The target is a YCII-related domain-containing protein from Gammaproteobacteria, possibly a single domain of the full protein. Its binding site centres on a charged helix and takes in the loop before it and a second loop nearby.

Target sequence: MLHAVTLTYLRHEEDIARHLDAHKQWLIRGFKEERIIFAGPLSNGSGGYILFHSDNSDSVHHFLKDDPFVEHNVVSVSLVSIEPALCSKDFPEKWSGESKAI

The binder is an antibody Fv, starting from: VH: EVQLQESGTELVKPGASVKISCKASGYTLTDGYAHWVKQRPEQGLEWIGYILLFLNFPKYNEKFKVKATLTADQSSSTAYMQLNSLTSEDSAVYFCKRIAGNPDGKTYWGQGTTLTVSS VL: DIELTQSPSSLSASLGGKVTITCKASQDLKNWLGWYQHKPGKGPRLLIHYATESLPGIPSRFRGSGSGRDYSFSISNLEGGDIATYYCLQFKKTKTFGGGTKLEIK

The two are predicted to dock like this:
């Protein structure tokens, strides 16, 4: 199961900056633990996007609580869980679930 | 103690490009923000944009989207702004503001870069 | 784009006095407005953000107020070091400075 997480900034960059180093370390841990598939800023600059792989959304919510941006209320969180049905042929099998490669 | 050193005075011809720098000493600012502000005496201050150094992600004021390109070199703790297709309207003082990405959240300002575009 | 109308463009006041500067936005800023102090030869300094909140180390004689589209900034007990140009800045959508207010102290 994949989980699409959108983080939306609630504060301006002077406040966000105080937690950037810690947020970076949280992201690195998420990648090292193979929880996060990818992450990046929203193109309009209003926040960030994180794609998770997990068997359930409770695991994702628990991991998100440790994000310094979430802990210090500098972002709001939106989570949408997705059952993968179709994927490109180059999408890694460990994240594709039972999806059909096209 | 952190000090920001911008490029010095720049004299350039119309139509050229210039790349001005903002180097931090005494602290590595690779995970913070670099903002750029334009000052003209009778026009006041204009925000150009910022770059989030950790993600190498710039955000621009729409007015400057074509005029300016923001980049960073994390190994040298230097933020850059390139200004393209220079005209007399680009003659100004350009300030760099750096915001540290640590809990102190300290803000640092460069001394300003004076750009003169003349034919 | 969000426009800011800052008034007045210049002020002259006495040491120990009080001044008030206003900033009107073209749309509701939801308090996403700050006040900068800019002295010649130095970078601008943020004094107040979120309309009313002072940054660390800013004296209480610098005060911000207002909401919606109408914001004010005051300096009481004026000192010679307060000679500067003051700007409002909105940061709800990108960033836009007001036209500035030049303060002189007699």
């Amino acid at each position: 199961m994949l989980h699409a997480v959108t983080l939306t900034y609630l504060r301006h960059e002077e406040d966000i900056a105080r937690h950037l180093d810690a947020h970076k370390q949280w992201l690195i841990r998420g990648f090292k633990e193979e929880r996060i598939i990818f992450a990046g800023p929203l193109s309009n600059g209003s926040g960030g996007y994180i794609l998770f792989h997990s068997d359930n959304s409770d695991s994702v919510h628990h991991f998100l609580k440790d994000d310094p941006f979430v802990e210090h209320n500098v972002v709001s969180v939106s989570l949408v869980s997705i059952e993968p049905a179709l994927c490109s042929k180059d999408f890694p099998e460990k994240w594709s679930g039972e999806s059909k490669a096209i | 103690e952190v000090q920001l050193q911008e490029s010095g005075t720049e004299l350039v011809k119309p139509g050229a490009s210039v790349k001005i720098s903002c180097k931090a000493s005494g602290y590595t600012l690779t995970d913070g923000y670099a903002h750029w502000v334009k000052q003209r005496p009778e026009q006041g201050l204009e925000w150009i944009g910022y770059i989030l150094l950790f993600l190498n992600f710039p955000k621009y004021n729409e007015k400057f989207k074509v005029k300016a390109t923001l980049t960073a070199d994390q190994s040298s703790s230097t933020a850059y702004m390139q200004l393209n297709s220079l005209t007399s309207e680009d003659s100004a003082v350009y300030f760099c503001k750096r915001i540290a990405g640590n809990p102190d959240g300290k803000t640092y300002w460069g001394q300003g870069t004076t750009l003169t575009v003349s034919s | 784009d969000i426009e800011l109308t800052q008034s007045p463009s210049s002020l002259s006041a006495s040491l120990g006095g009080k001044v008030t500067i206003t900033c009107k936005a073209s749309q509701d800023l939801k308090n996403w407005l700050g006040w900068y102090q800019h002295k010649p030869g130095k970078g601008p300094r943020l004094l107040i953000h979120y309309a009313t909140e002072s940054l660390p180390g800013i004296p209480s004689r610098f005060r911000g107020s207002g909401s919606g589209r109408d914001y004010s900034f005051s300096i009481s007990n004026l000192e010679g070091g307060d000679i500067a140009t003051y700007y409002c800045l909105q940061f709800k959508k990108t960033k836009t400075f007001g036209g500035g207010t030049k303060l002189e102290i007699k």

Residues are numbered sequentially along each chain. H: and L: mark the heavy and light chains, and target residues have no prefix. All structures and binding effects here are inferred by computation rather than observed. Each design is built on and compared with the template, the best design so far.

The first design, H:Gly101→Tyr + L:Tyr50→Thr, is predicted to weaken the interaction greatly, and no reliable complex emerges. In the template, H:Gly101 of CDR-H3 forms a backbone-to-backbone hydrogen bond with Asp21, while L:Tyr50 of CDR-L2 lies against Arg11 and His12 and hydrogen-bonds to Asp15 and the His12 backbone. A ring could crowd the first site, and threonine may be too short for the second.

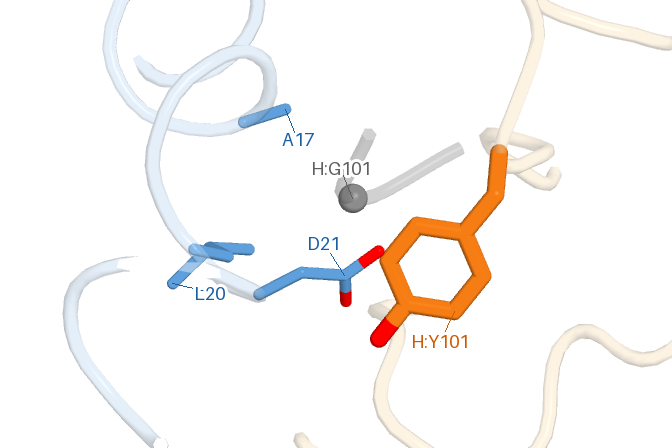
H:Gly101→Tyr overlaid on the template's pose near Ala17, Leu20 and Asp21, with the old side chain gray, the new one orange and target residues blue. In every panel, a dashed line is a polar contact in that particular model; the text follows the consensus of the predictions, so the two can differ.

The H:Gly32→Val + H:Gly105→Glu variant is expected to bind far less strongly, and its position on the target is uncertain. The glycines, in CDR-H1 and CDR-H3, only graze Leu20 and Arg18 respectively. Glycine permits turns that other residues resist, so either mutation might distort its loop.

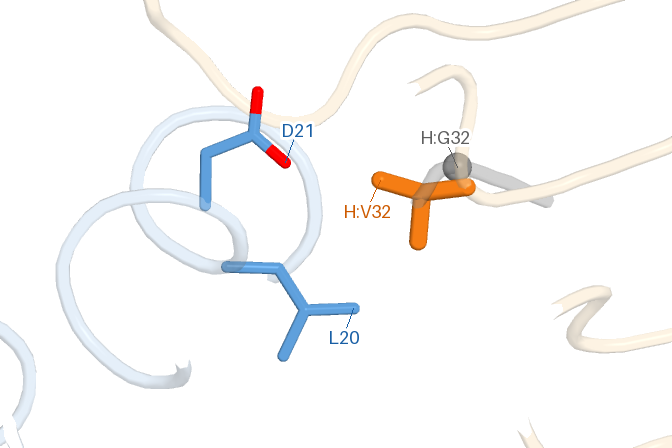
H:Gly32→Val with Leu20 and Asp21.

When H:Leu52→Phe + H:Gly101→Leu is evaluated, predicted binding suffers badly and no dependable arrangement is found. H:Leu52 of CDR-H2 rests on Leu20, next to the Asp21 that H:Gly101 holds. Enlarging both may overfill this stretch of the interface.

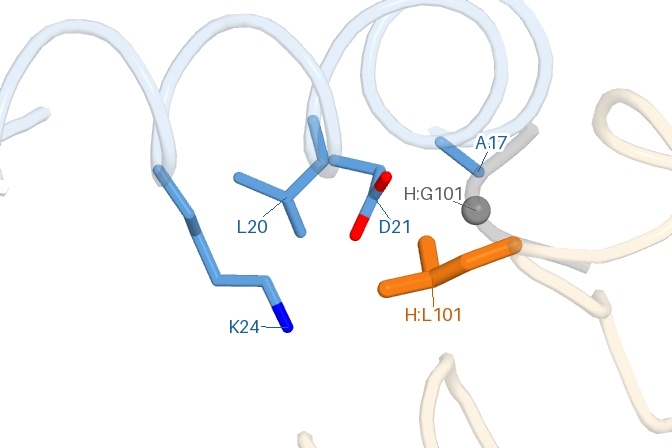
H:Gly101→Leu with Ala17, Leu20, Asp21 and Lys24.

H:Gly32→Arg + H:Phe57→Ile sharply weakens the modelled interaction, leaving the binding mode unresolved. Arginine brings length and charge to the spot near Leu20. Isoleucine removes a flat CDR-H2 ring that covers Pro41, Ser43 and Gly45, a surface a branched side chain may fit less well.

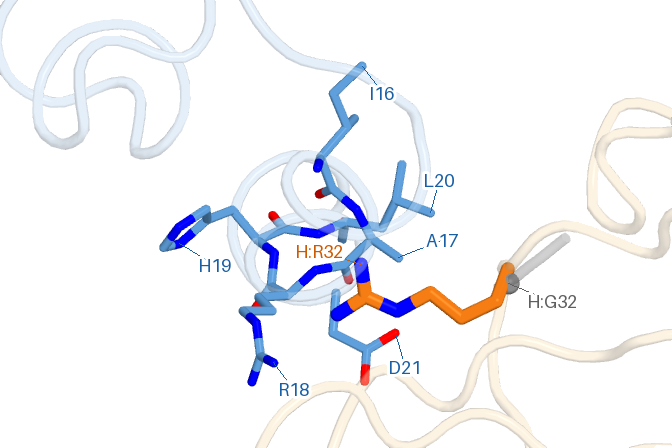
H:Gly32→Arg overlaid on the template's pose, with the target from Ile16 to Asp21.

The H:Gly32→Glu + H:Leu55→Ile variant probably binds much less strongly, according to a prediction that cannot place it securely. A carboxylate near hydrophobic Leu20 may be costly to shield from water. Moving the branch point of H:Leu55 in CDR-H2 could also disturb its fit against Pro41.

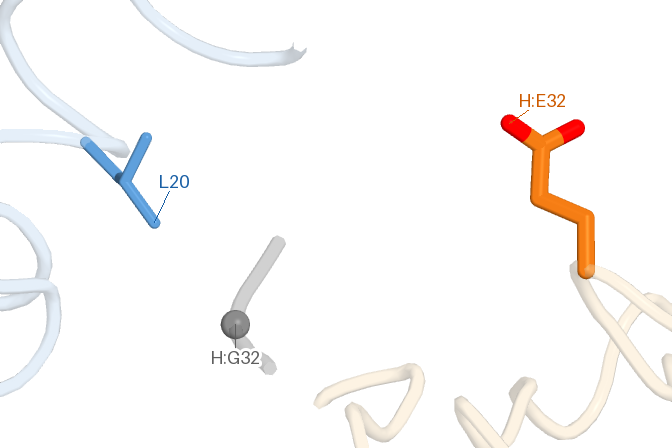
H:Gly32→Glu overlaid on the template's pose beside Leu20.

Evaluation of H:Ile99→Arg + H:Gly105→Asp shows a large loss of predicted binding, with no trustworthy complex. H:Ile99 of CDR-H3 sits against Glu14 and Ala17, and H:Gly105 skirts Arg18. The new charges look complementary on paper, but a salt bridge needs suitable geometry, and the mutations may sacrifice nonpolar packing or loop shape.

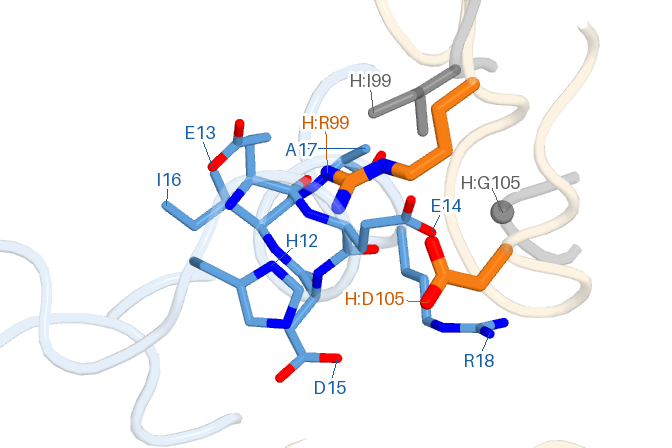
H:Ile99→Arg + H:Gly105→Asp overlaid on the template's pose, with the target from His12 to Arg18.

The main point about H:Phe54→Trp + H:Ala100→Glu is that it strengthens the predicted interaction. In CDR-H2, phenylalanine contacts only Lys24, whereas the larger indole also reaches Leu27. Position 100 in CDR-H3 merely brushes Ala17 before and after. The added hydrophobic contact is the likelier cause, though it is not tested alone. H:Asp31 loses its packing against Lys24, and H:Phe57 against Gly45. This design becomes the template.

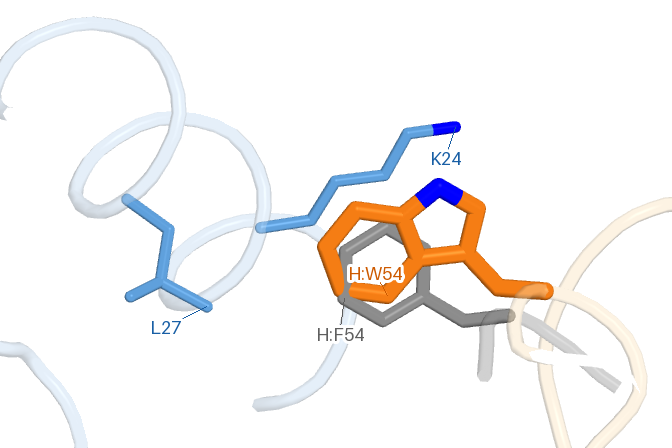
H:Phe54→Trp with Lys24 and Leu27.

The H:Asp31→Tyr + H:Lys59→His variant is expected to bind about as strongly as the template, which is retained. H:Asp31 of CDR-H1 forms a salt bridge with Lys24 but lies against like-charged Asp21. Tyrosine removes both attraction and repulsion, only skimming Leu20 and Asp21. In CDR-H2, histidine replaces lysine's hydrogen bond to the Asn44 backbone with packing on that residue. These exchanges may cancel.

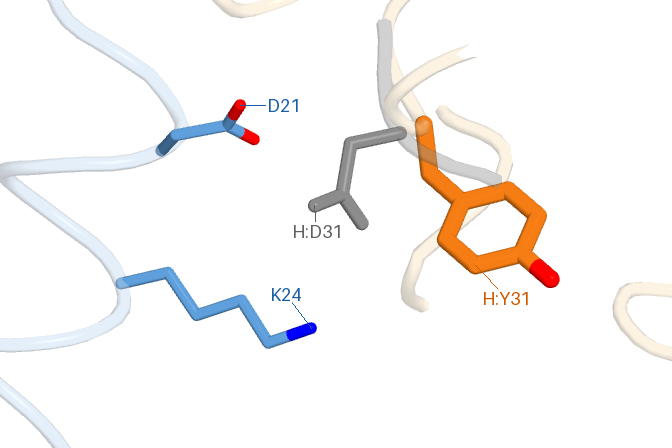
H:Asp31→Tyr with Asp21 and Lys24.

On evaluation, H:Leu53→Ile + H:Gly101→Thr helps predicted binding. Threonine keeps the backbone bond to Asp21, adds another hydrogen bond to it and packs against Leu20. Its hydroxyl and methyl groups suit these adjacent acidic and hydrophobic residues, plausibly without the crowding of tyrosine or leucine. Position 53 in CDR-H2 has no lasting target contact either way, though an indirect effect is possible. Elsewhere, H:Phe57 regains Gly45 and H:Ile99 adds contact with Glu13 and Ala17, while H:Leu52 eases off Leu20 and H:His35 loses its hydrogen bond to Glu13. Both mutations enter the template.

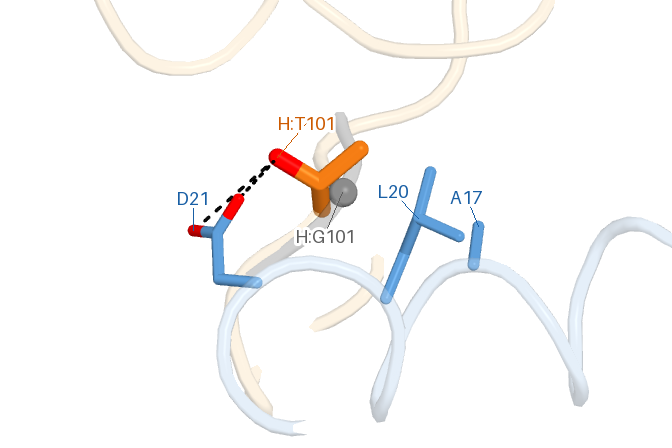
H:Gly101→Thr with Ala17, Leu20 and Asp21.

H:Gly32→Phe + H:Ile99→Thr greatly weakens the computed interaction and yields no convincing complex. A ring replaces the glycine near Leu20, and a smaller, polar residue replaces the isoleucine spanning Glu13, Glu14 and Ala17. Crowding or lost packing could be responsible.

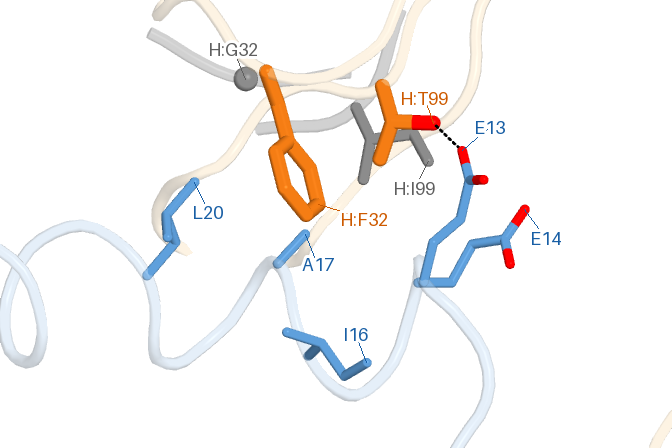
H:Ile99→Thr + H:Gly32→Phe with Glu13, Glu14, Ile16, Ala17 and Leu20.

The H:Leu52→Ala + L:Phe91→Val variant is predicted to bind less strongly. Alanine gives up leucine's remaining light contact with Leu20. Valine in CDR-L3 still meets His12, but offers it no aromatic face. H:Tyr33 shifts from Glu13 and Ala17 to Leu20, and Glu13 exchanges packing against H:His35 for a hydrogen bond to it and a salt bridge with H:Lys97. The new contacts apparently fail to compensate.

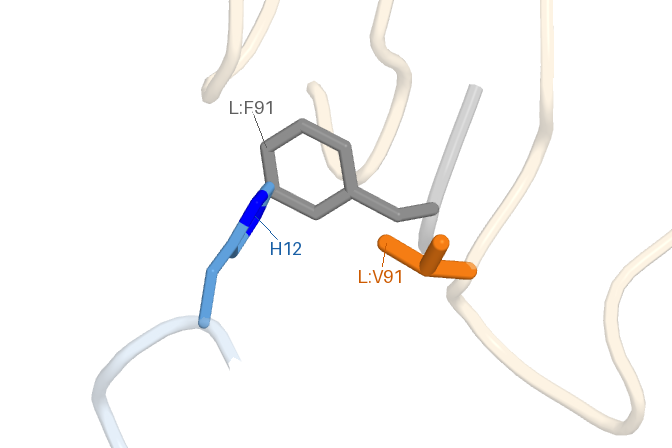
L:Phe91→Val with His12.

Evaluated together, H:Tyr33→Gly + H:Trp54→Leu severely hurt predicted binding, and the complex is left undefined. The design removes the CDR-H1 ring covering Glu13 and Ala17 and the indole covering Lys24 and Leu27, which probably strips support from both ends of the helical site.

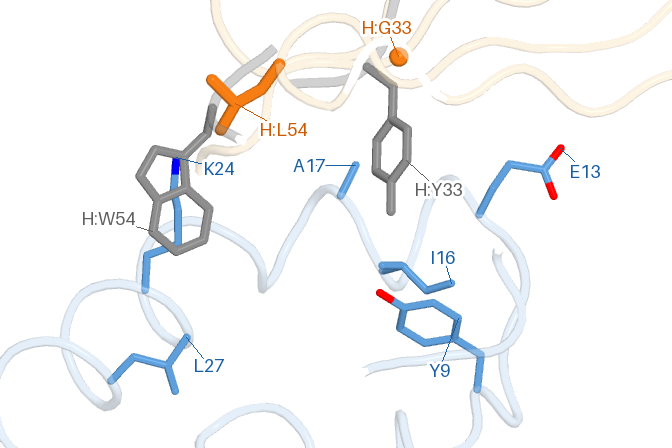
H:Trp54→Leu + H:Tyr33→Gly with Tyr9, Glu13, Ile16, Ala17, Lys24 and Leu27.

With H:Gly32→Arg + H:Lys59→Pro, the modelled interaction is far weaker, and the antibody finds no well-defined position. Arginine again replaces the glycine near Leu20. Proline cannot donate lysine's hydrogen bond to the Asn44 backbone and may also strain CDR-H2.

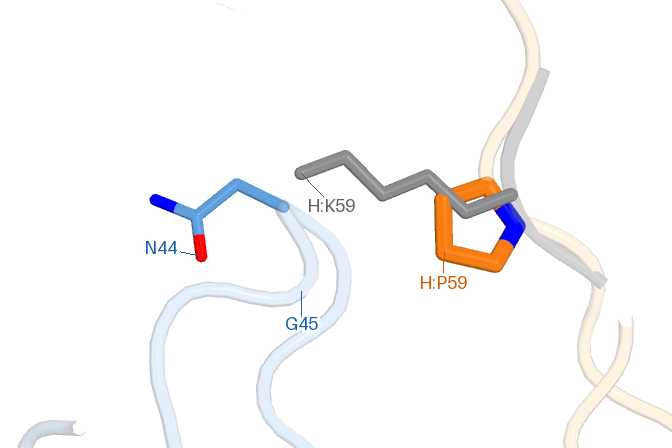
H:Lys59→Pro overlaid on the template's pose near Asn44 and Gly45.

The H:Trp54→Phe + H:Thr101→Ser variant is expected to bind less strongly. Serine preserves threonine's contacts with Leu20 and Asp21, but phenylalanine keeps only Lys24 and lets go of Leu27. This supports a role for the indole's reach, although the missing threonine methyl, or the loss of contact between H:Thr107 and Glu14, may contribute.

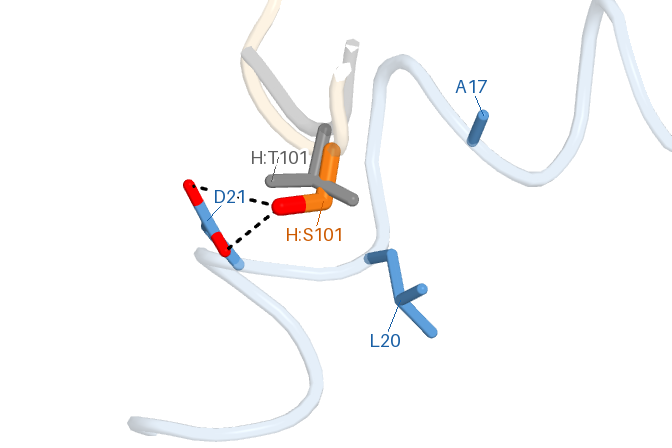
H:Thr101→Ser with Ala17, Leu20 and Asp21.

Assessment of H:Gly32→Phe + H:Phe57→Met shows that it hurts predicted binding greatly. Where glycine only grazed Leu20, the ring now presses on Glu13, Ile16, Ala17 and Leu20. Methionine retains Pro41 but loses Ser43 and Gly45. Glu13 gains polar bonds with H:His35 and H:Lys97, and H:Lys59 moves from the Asn44 backbone to that of Ser43, while H:Tyr33 leaves Ala17 and H:Tyr50 leaves Glu13. The new ring may win its contacts by displacing its neighbours.

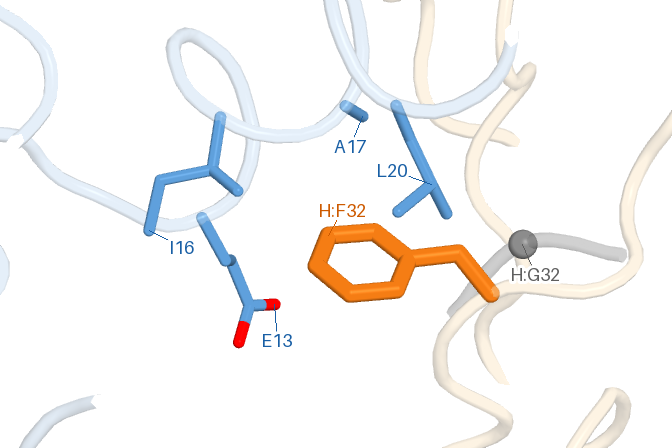
H:Gly32→Phe with Glu13, Ile16, Ala17 and Leu20.

What matters about H:Lys59→Gln + H:Asp104→Ser is that it strengthens the predicted interaction. Glutamine trades the backbone bond at Asn44 for one at Ser43 and settles against Gly45, its neutral amide suiting this uncharged loop. In CDR-H3, the template's aspartate scarcely reaches Arg18, whereas serine hydrogen-bonds to it through its own backbone, as aspartate did in the starting design. Either mutation may account for the gain, which comes despite H:Ile99 leaving Glu13 and H:Thr107 leaving Glu14. Both are kept.

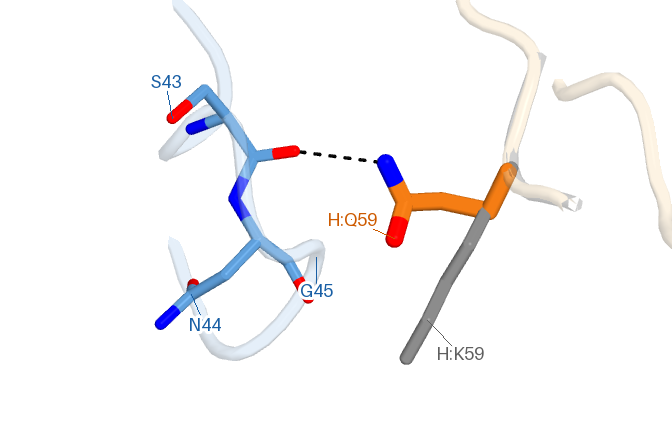
H:Lys59→Gln with Ser43, Asn44 and Gly45.

This last design is the best overall, with a confidently modelled interface and far better predicted binding than the start. It carries H:Leu53→Ile + H:Phe54→Trp + H:Lys59→Gln + H:Ala100→Glu + H:Gly101→Thr + H:Asp104→Ser.

Final sequence: VH: EVQLQESGTELVKPGASVKISCKASGYTLTDGYAHWVKQRPEQGLEWIGYILIWLNFPQYNEKFKVKATLTADQSSSTAYMQLNSLTSEDSAVYFCKRIETNPSGKTYWGQGTTLTVSS VL: DIELTQSPSSLSASLGGKVTITCKASQDLKNWLGWYQHKPGKGPRLLIHYATESLPGIPSRFRGSGSGRDYSFSISNLEGGDIATYYCLQFKKTKTFGGGTKLEIK

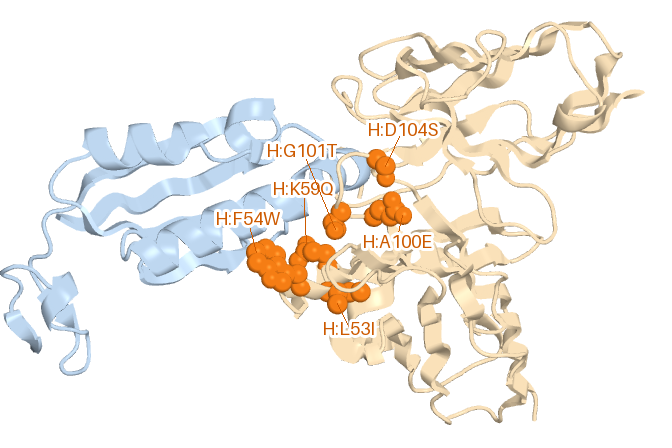
The final complex, with the target pale blue, the binder pale orange and side chains that differ from the start as orange spheres.

Because the mutations come in pairs, preferences at single positions remain inferences. Along the helix, the predictions favor a large aromatic at H:54 spanning Lys24 and Leu27, a small hydroxyl-bearing residue at H:101 for Leu20 and Asp21, and packing by H:Tyr33 and H:Ile99 around Ala17. Arg18 is held by backbone hydrogen bonds from H:Pro103 and H:Ser104. The loop from Pro41 to Gly45 appears to suit H:Leu55, a flat ring at H:57 and an amide at H:59.

The best design also keeps L:Trp32, L:His49, L:Tyr50 and L:Phe91 around the loop from Leu10 to His12. Its salt bridges join H:Lys97 to Glu14, L:Lys95 to Glu13, L:Glu53 to Arg11 and, perhaps dispensably, H:Asp31 to Lys24. The predictions argue against replacing H:Gly32, introducing acids at H:105, placing bulky residues at H:101, or shrinking the side chains that already cover the target.